Scientist: The target is a thioredoxin family protein from Bifidobacterium.
Target sequence: MAGHQRQFNPGVSLAGAVDLEALKHQVTAEPGQAGGAPAAGGYVIDTTENTFQSMVQTSATFPILLLLWLPTDDRLFPMAKALGDAVNAMNGQLQLSRIDVASFPAVAQAFGIQGAPALFALINGRPMPLLQGVPSDQEMRQIVDEVLPKIVQVAQQAGVTGTAPYSGDPDAEQTPSPEQTVPPEHEQAHRLAMEGDYAGAAAAYDKVLEADPNDALAARERAKALLLARSADA
Starting binder: MSLEELERLLRRYERMYRRFARLYQRALREAAEDGGGSGDTVELLRQLYQFFARWMQRRIAEIRREIERQRRRRRR
The structures and the shifts in binding are all computed, the latter from a structure prediction model's own rating of each variant's interface; none of it is measured.

Scientist: The first round changes two residues on the binder's second helix: Phe52→Trp and Glu66→Lys. Phe52 rests against the target's Pro129 and Leu130, and Glu66 against its Leu14. Would one anticipate this variant to bind less well than the starting design?

Colleague: No, comparable binding is predicted, so the start remains the working design. Trp52 keeps both of its neighbors, while Lys66 lets go of Leu14. One large aromatic seems able to stand in for another at 52.

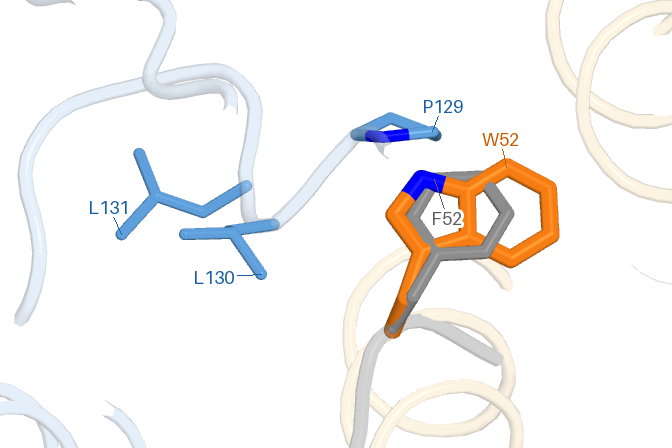
Phe52→Trp beside the target's Pro129, Leu130 and Leu131, with the old side chain gray, the new one orange and the target blue. Each close-up shows one of several predicted models, with close polar atoms joined by dashes; a bond that most other predictions lack is treated as absent in the text.

Scientist: Next come Arg12→Glu on helix 1 and Glu66→Ala. Arg12 hydrogen-bonds to the target's Gln114, and Glu66 touches Leu14. What do these mutations do to binding?

Colleague: Nothing notable; predicted binding holds steady, and the working design is unchanged. Neither new side chain keeps a steady contact with the target. The inference is that the Arg12 and Glu66 contacts add little here.

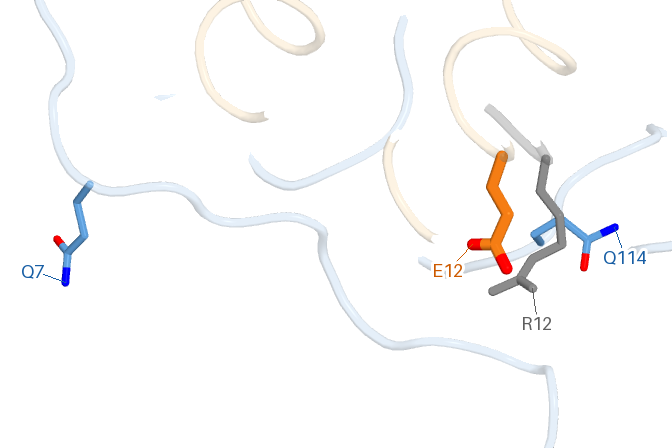
Arg12→Glu near the target's Gln7 and Gln114.

Scientist: This round has three mutations: Arg12→Tyr, Ala27→Arg and Arg59→Lys. Arg12 bonds to Gln114, Ala27 on helix 1 just grazes the target's Arg126, and Arg59 on helix 2 forms a salt bridge with the target's Glu139. Does the variant outperform the working design?

Colleague: No, it is predicted to underperform by a wide margin, and it is dropped. The binder also settles in a different pose. Tyr12 lies against Gln114 and Gln132, and Lys59 keeps its salt bridge. Arg27, though, sits against Arg126, and two positive charges side by side may be part of the trouble. The three mutations can't be separated.

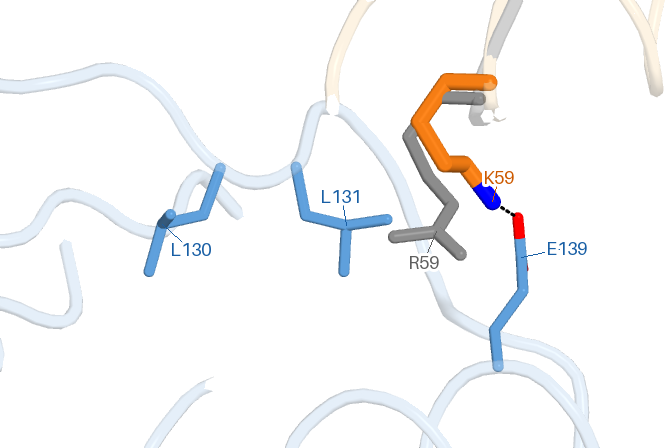
Arg59→Lys with the target's Leu130, Leu131 and Glu139, the old binder laid onto the new pose.

Scientist: Now Met16→Ile and Arg19→Tyr on helix 1, with Thr41→Leu on helix 2. Met16 nestles against the target's Ile113, Gln114 and Gln132; Arg19 only brushes Gly112; Thr41 sits on Gln157. How do they change affinity for the target?

Colleague: They probably lower it, and the predicted drop is large, so the working design stands. The pose shifts. Ile16 holds on to Gln132 alone, Tyr19 grazes Phe111 and Gly112, and Leu41 has only faint contacts. Elsewhere Phe20, Leu45 and Trp55 each lose a contact. A looser fit is a fair inference, but no single mutation can be blamed.

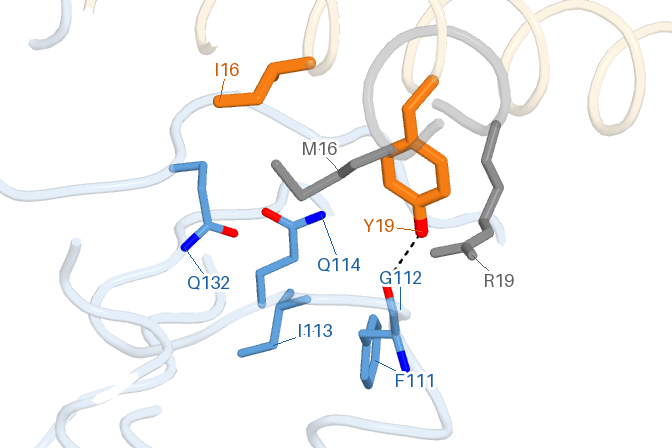
Arg19→Tyr and Met16→Ile near the target's Phe111, Gly112, Ile113, Gln114 and Gln132.

Scientist: The next pair is Met1→Gln, in the loop at the binder's start, and Phe52→Met. Met1 touches the target's Leu14; Phe52 covers Pro129 and Leu130. How would binding shift if the binder took them on?

Colleague: It would likely weaken, by a lot in the prediction, and the working design stays. Gln1 has no steady contact. Met52 keeps Leu130 and reaches Val147 but loses Pro129, in a shifted pose. Losing the aromatic ring at 52 may matter, though Gln1 came along with it.

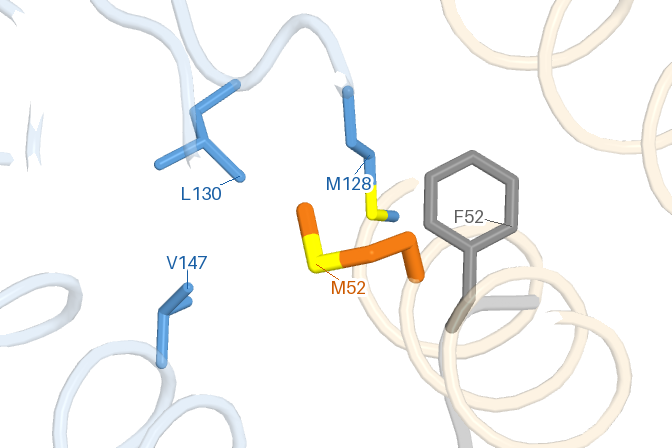
Phe52→Met with the target's Met128, Leu130 and Val147, the old binder laid onto the new pose.

Scientist: Three helix 2 mutations come together here: Gln47→Glu, Trp55→His and Glu62→Asp. Gln47 rests on the target's Lys150. Trp55 covers Leu131, Gln132, Gly133 and Glu139. Glu62 touches nothing steadily. Would one anticipate weaker binding than the working design's?

Colleague: No, better binding is predicted, and all three mutations carry forward into a new working design. Glu47 adds a salt bridge to Lys150, a natural match of opposite charges. His55 gives up some surface but hydrogen-bonds to Glu139 and to the backbone of Gln132. Asp62 still touches nothing. The gain belongs to the set, since no variant tests them singly.

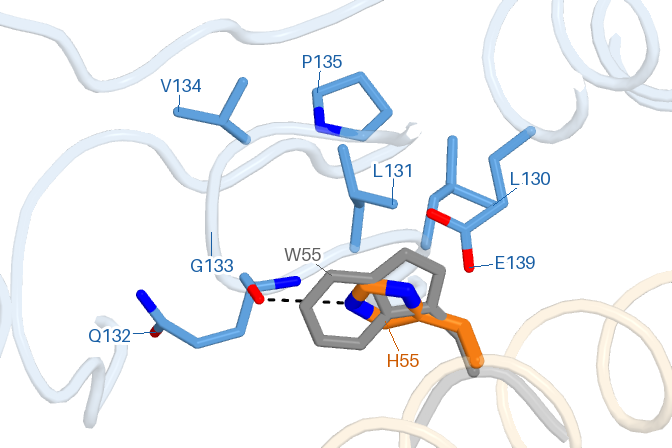
Trp55→His among the target's Leu130, Leu131, Gln132, Gly133, Val134, Pro135 and Glu139.

Scientist: On that new design, the round tries Arg19→Met, Ala27→Val and Phe52→Glu. Arg19 brushes Ala110, Phe111 and Gly112, Ala27 grazes Arg126, and Phe52 still covers Pro129 and Leu130. What does this do to binding?

Colleague: It weakens it severely, by prediction, so nothing is kept. The model can't place the binder reliably, which leaves no new contacts to read. A plausible reason is Glu52, which puts a negative charge where an oily ring faced Pro129 and Leu130.

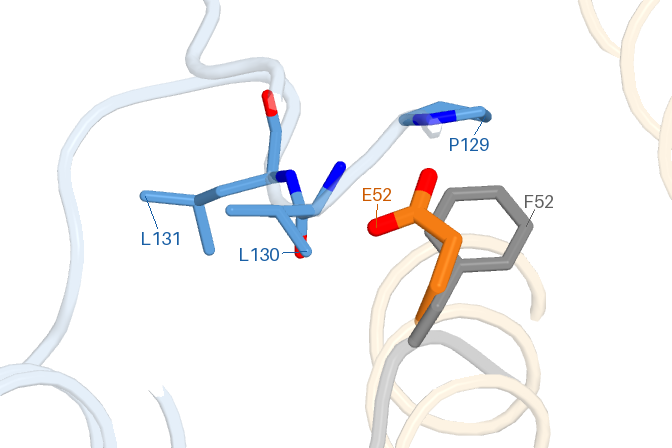
Phe52→Glu beside the target's Pro129, Leu130 and Leu131.

Scientist: Next are Arg12→Asn, Glu30→Asp and Arg59→Ala. Arg12 bonds to Gln114, Glu30 on helix 1 forms a salt bridge with Arg126, and Arg59 now only skims Gln132. Does this variant outperform the working design?

Colleague: No, they are predicted to perform alike, and the working design is kept. Asn12 still hydrogen-bonds to Gln114, and Asp30 keeps the salt bridge. Ala59 touches nothing steadily. The shorter acid at 30 still offers the charge that Arg126 pairs with.

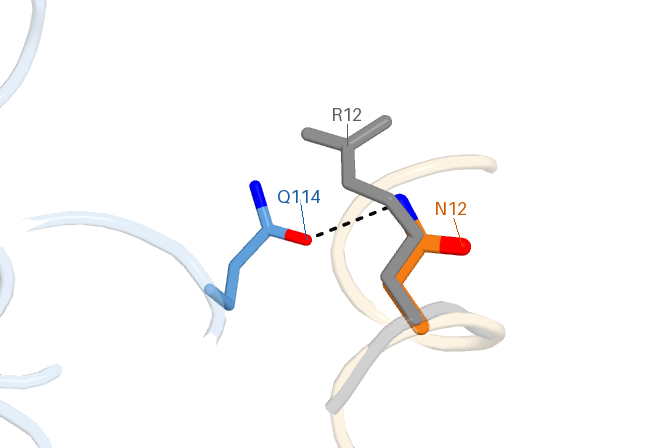
Arg12→Asn at the target's Gln114, the old binder laid onto the new pose.

Scientist: Now Phe20→Tyr and Glu30→Met, both on helix 1. Phe20 lies against the target's Phe120 and Pro129; Glu30 holds Arg126. How do they change affinity?

Colleague: They probably lower it, with a large predicted loss, so the working design stays. The pose shifts. Tyr20 hydrogen-bonds to the backbone of Pro129 but leaves Phe120, and Met30, having no charge, can't pair with Arg126. Arg12 also loses its bond to Gln114. The contacts don't show which mutation does the harm.

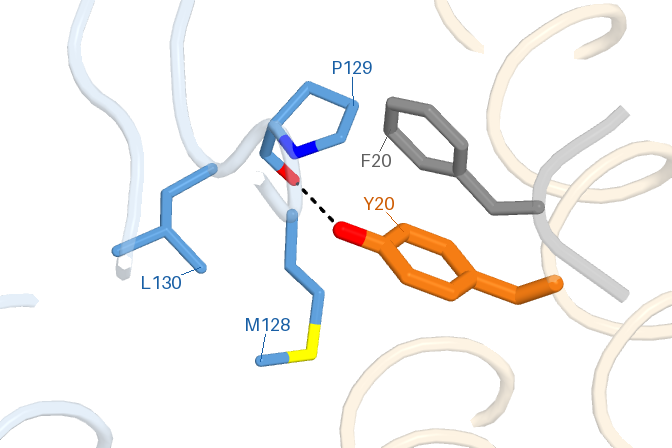
Phe20→Tyr near the target's Met128, Pro129 and Leu130, the old binder laid onto the new pose.

Scientist: This round takes Tyr13→Phe and Arg19→Pro on helix 1, plus Phe51→Ile on helix 2. Tyr13 sits on Gln132, Arg19 has its faint contacts around Phe111, and Phe51 fills in against Gln142, Ile143 and Val147. How would binding shift?

Colleague: It would probably not shift, by prediction, and none of the three is adopted. Phe13 stays on Gln132, Pro19 touches nothing steadily, and Ile51 keeps Gln142 and Val147 but not Ile143. Ile51 is still oily, which may be enough here.

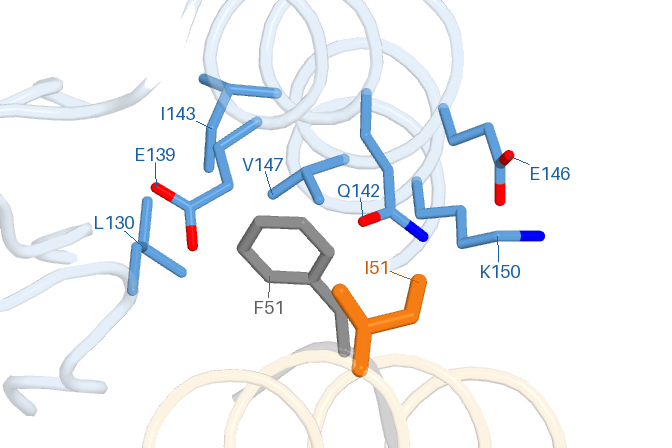
Phe51→Ile among the target's Leu130, Glu139, Gln142, Ile143, Glu146, Val147 and Lys150.

Scientist: Met1→Pro and Arg19→Asp are next. Met1 has no steady contact in the working design, and Arg19 only grazes Ala110, Phe111 and Gly112. Would one anticipate weaker binding?

Colleague: No, comparable binding is predicted, and the working design is unchanged. Neither Pro1 nor Asp19 makes a steady contact. With so little contact beforehand, there was probably little to lose.

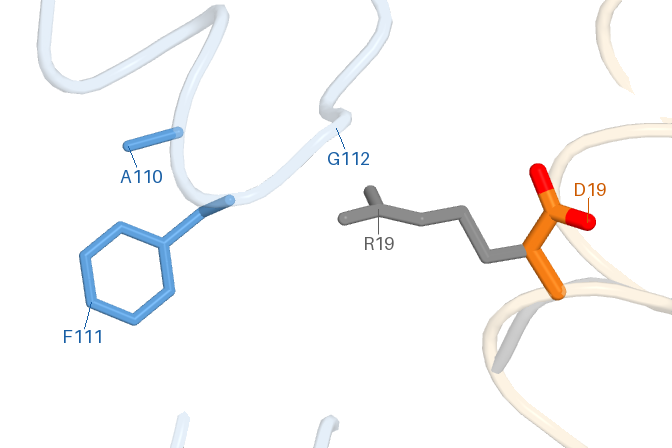
Arg19→Asp near the target's Ala110, Phe111 and Gly112.

Scientist: Two helix 1 aromatics change now: Tyr17→Phe and Phe20→His. Tyr17 has no steady contact with the target, while Phe20 rests on Phe120 and Pro129. What do these mutations do to binding?

Colleague: They strengthen it, by prediction, and both join the working design. Phe17 still touches nothing. His20 stays against Phe120 and Pro129 and adds hydrogen bonds to the backbone of Phe111 and Gly112. A ring that is also polar seems to suit this spot, though the two mutations weren't tested apart.

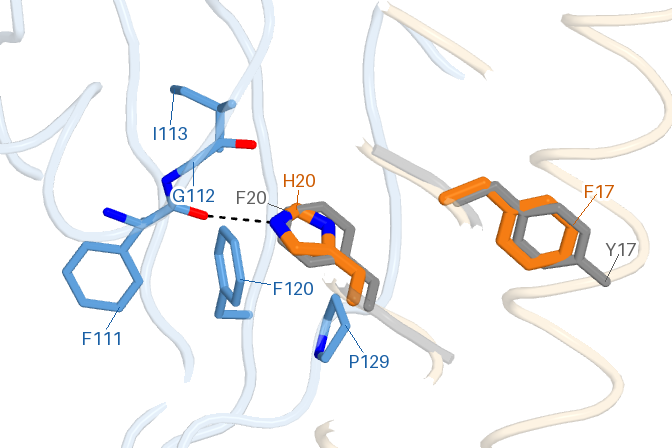
Phe20→His and Tyr17→Phe near the target's Phe111, Gly112, Ile113, Phe120 and Pro129.

Scientist: From that design, the round tries Leu48→Pro and Phe52→Leu on helix 2. Leu48 leans on Lys150 and Ile151, and Phe52 on Pro129 and Leu130. Does the variant outperform the working design?

Colleague: No, it is predicted to underperform badly, and it is set aside. The model finds no dependable placement, so there are no contacts to compare. Proline tends to disrupt helices, which may well be the cause, but Leu52 also removes a ring.

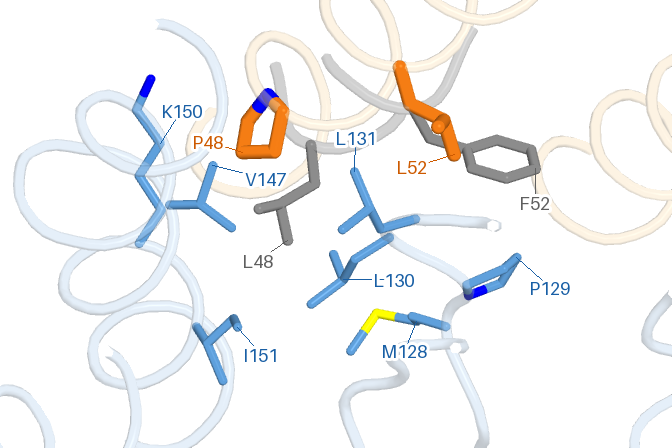
Leu48→Pro and Phe52→Leu near the target's Met128, Pro129, Leu130, Leu131, Val147, Lys150 and Ile151, laid onto the earlier design's pose.

Scientist: Next are Leu23→Gln on helix 1 and Phe51→Tyr. Leu23 lies against Pro127 and Pro129; Phe51 touches Leu131, Gln142, Ile143 and Val147. How do they change affinity?

Colleague: They probably lower it, a plain loss in the prediction, so the working design holds. Gln23 merely grazes the two prolines. Tyr51 gains a hydrogen bond to the backbone of Glu139 but gives up Leu131. Swapping oily Leu23 for a polar side chain may cost more than that bond returns, though the pair can't be split.

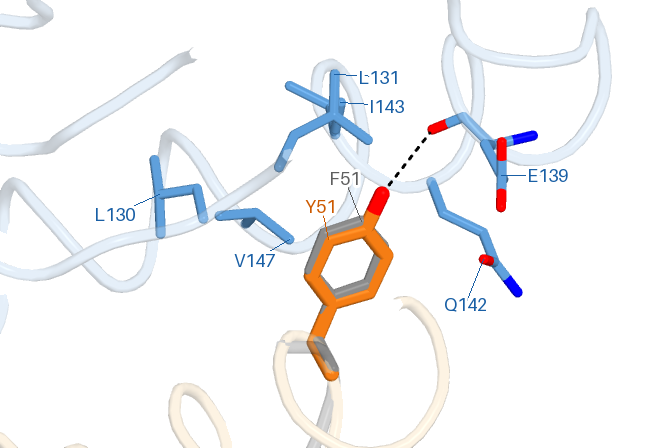
Phe51→Tyr among the target's Leu130, Leu131, Glu139, Gln142, Ile143 and Val147.

Scientist: Arg26→Gln and Glu30→Asp come together on helix 1. Arg26 just brushes the target's Arg126, and Glu30 forms a salt bridge with it. How would binding shift?

Colleague: It would probably not shift, according to the prediction, and the working design stays. Gln26 brushes Arg126 just as lightly, and Asp30 keeps the salt bridge. Again, either acid seems to serve at 30.

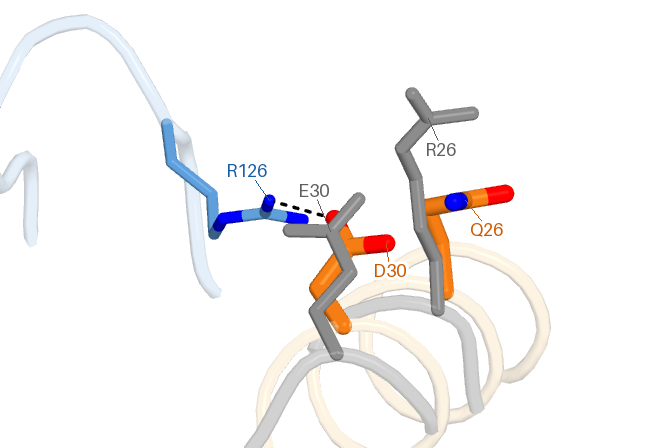
Glu30→Asp and Arg26→Gln at the target's Arg126.

Scientist: Now Arg12→Asn returns, paired with Asp40→Glu on helix 2. Arg12 bonds to Gln114, and Asp40 skims Gln157. Would one anticipate weaker binding than the working design's?

Colleague: No, comparable binding is predicted, and nothing is carried over. This time Asn12 only skims Gln114, without the hydrogen bond, and Glu40 touches Gln157 as faintly as before. That fits the idea that the bond at 12 is optional.

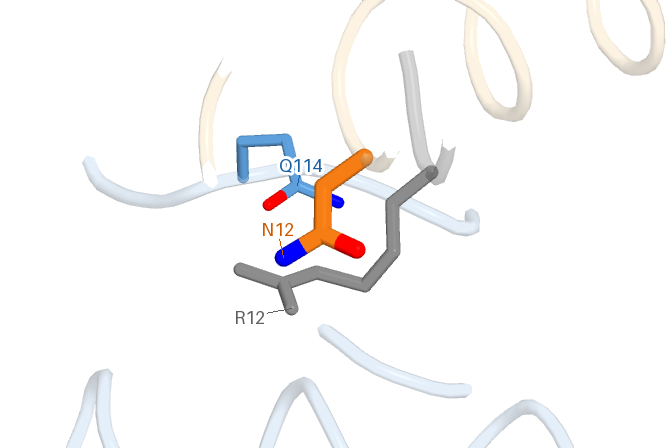
Arg12→Asn at the target's Gln114.

Scientist: Next, Glu30→Gln and Phe51→Trp. Glu30 holds Arg126 by charge, and Phe51 sits among Leu131, Gln142, Ile143 and Val147. What do they do to binding?

Colleague: Nothing notable; predicted binding holds steady, and the working design remains. Gln30 lies against Arg126 without a salt bridge. Trp51 keeps Gln142, Ile143 and Val147, leaves Leu131, and hydrogen-bonds to the backbone of Leu130. The new aromatic contacts may offset the lost charge pair, but that is only an inference.

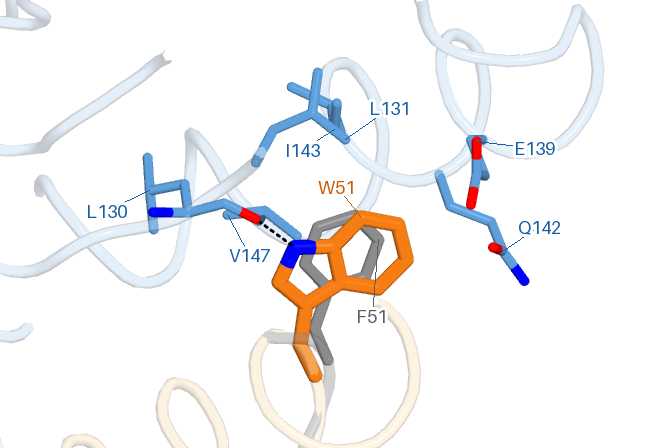
Phe51→Trp among the target's Leu130, Leu131, Glu139, Gln142, Ile143 and Val147.

Scientist: This round has His20→Leu, Asp40→Glu and Leu48→Lys. His20 bonds to the backbone of Phe111 and Gly112 and rests on Phe120 and Pro129. Asp40 skims Gln157, and Leu48 leans on Lys150 and Ile151. Does the variant outperform the working design?

Colleague: No, it is predicted to underperform by a wide margin, and the working design stands. The model can't settle on a pose. Lys48 would bring a positive charge toward the target's Lys150, a likely problem, and Leu20 can't make histidine's hydrogen bonds. Which matters more is unresolved.

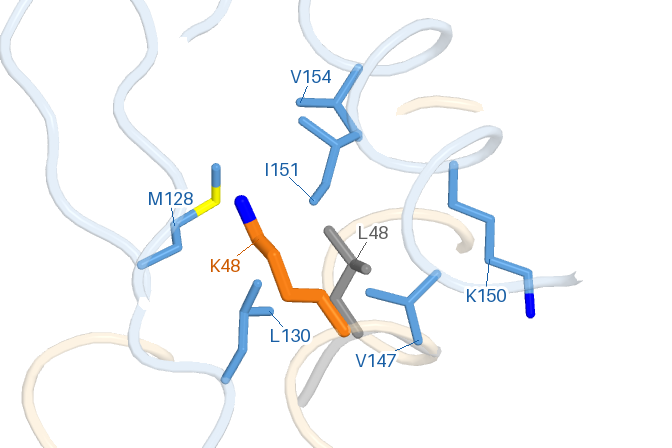
Leu48→Lys near the target's Met128, Leu130, Val147, Lys150, Ile151 and Val154, laid onto the earlier design's pose.

Scientist: Which design is best overall, then?

Colleague: The one carrying Tyr17→Phe, Phe20→His, Gln47→Glu, Trp55→His and Glu62→Asp. It is predicted to bind far better than the start.
Final binder: MSLEELERLLRRYERMFRRHARLYQRALREAAEDGGGSGDTVELLRELYQFFARHMQRRIADIRREIERQRRRRRR

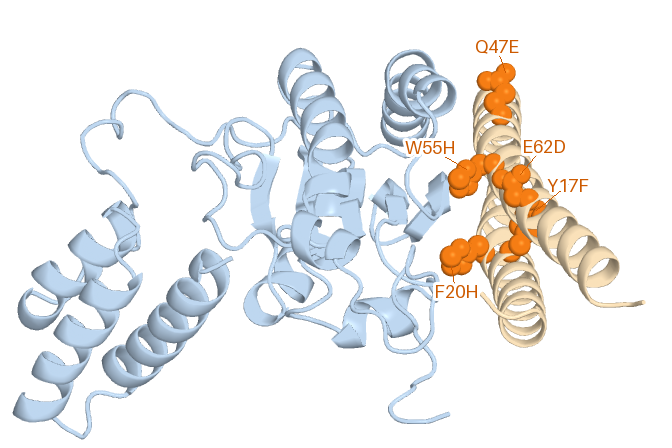
The whole final complex, target pale blue and binder pale orange, with the side chains that differ from the start as orange spheres.

Scientist: So what does this target want from a binder?

Colleague: The predictions favor two helices that pair oily contacts with a few well-placed polar ones. At 52, facing Pro129 and Leu130, they favor a large aromatic: Trp is tolerated, while the variants with Met, Glu or Leu all fall far behind, each alongside other mutations. Position 51 is more forgiving, with Ile and Trp holding level in their rounds and Tyr appearing in a weaker pair. Leu48 is best left oily; Pro and Lys there both appear in failing combinations. Leu23 also looks worth keeping against the prolines.

For polar contacts, His20 and His55 reach the target's backbone, and Glu47 pairs with Lys150, each within a set of mutations that improves the prediction. An acid at 30 suits Arg126, though Gln is tolerated alongside Trp51. Positions 12 and 19 accept several replacements, so they matter less, but Tyr at either one appears only in much weaker combinations.

What to avoid is charge against the oily patch at 52, positive charge near Lys150 or Arg126, and proline at 48. Those warnings stay tentative, because the mutations were never tried alone.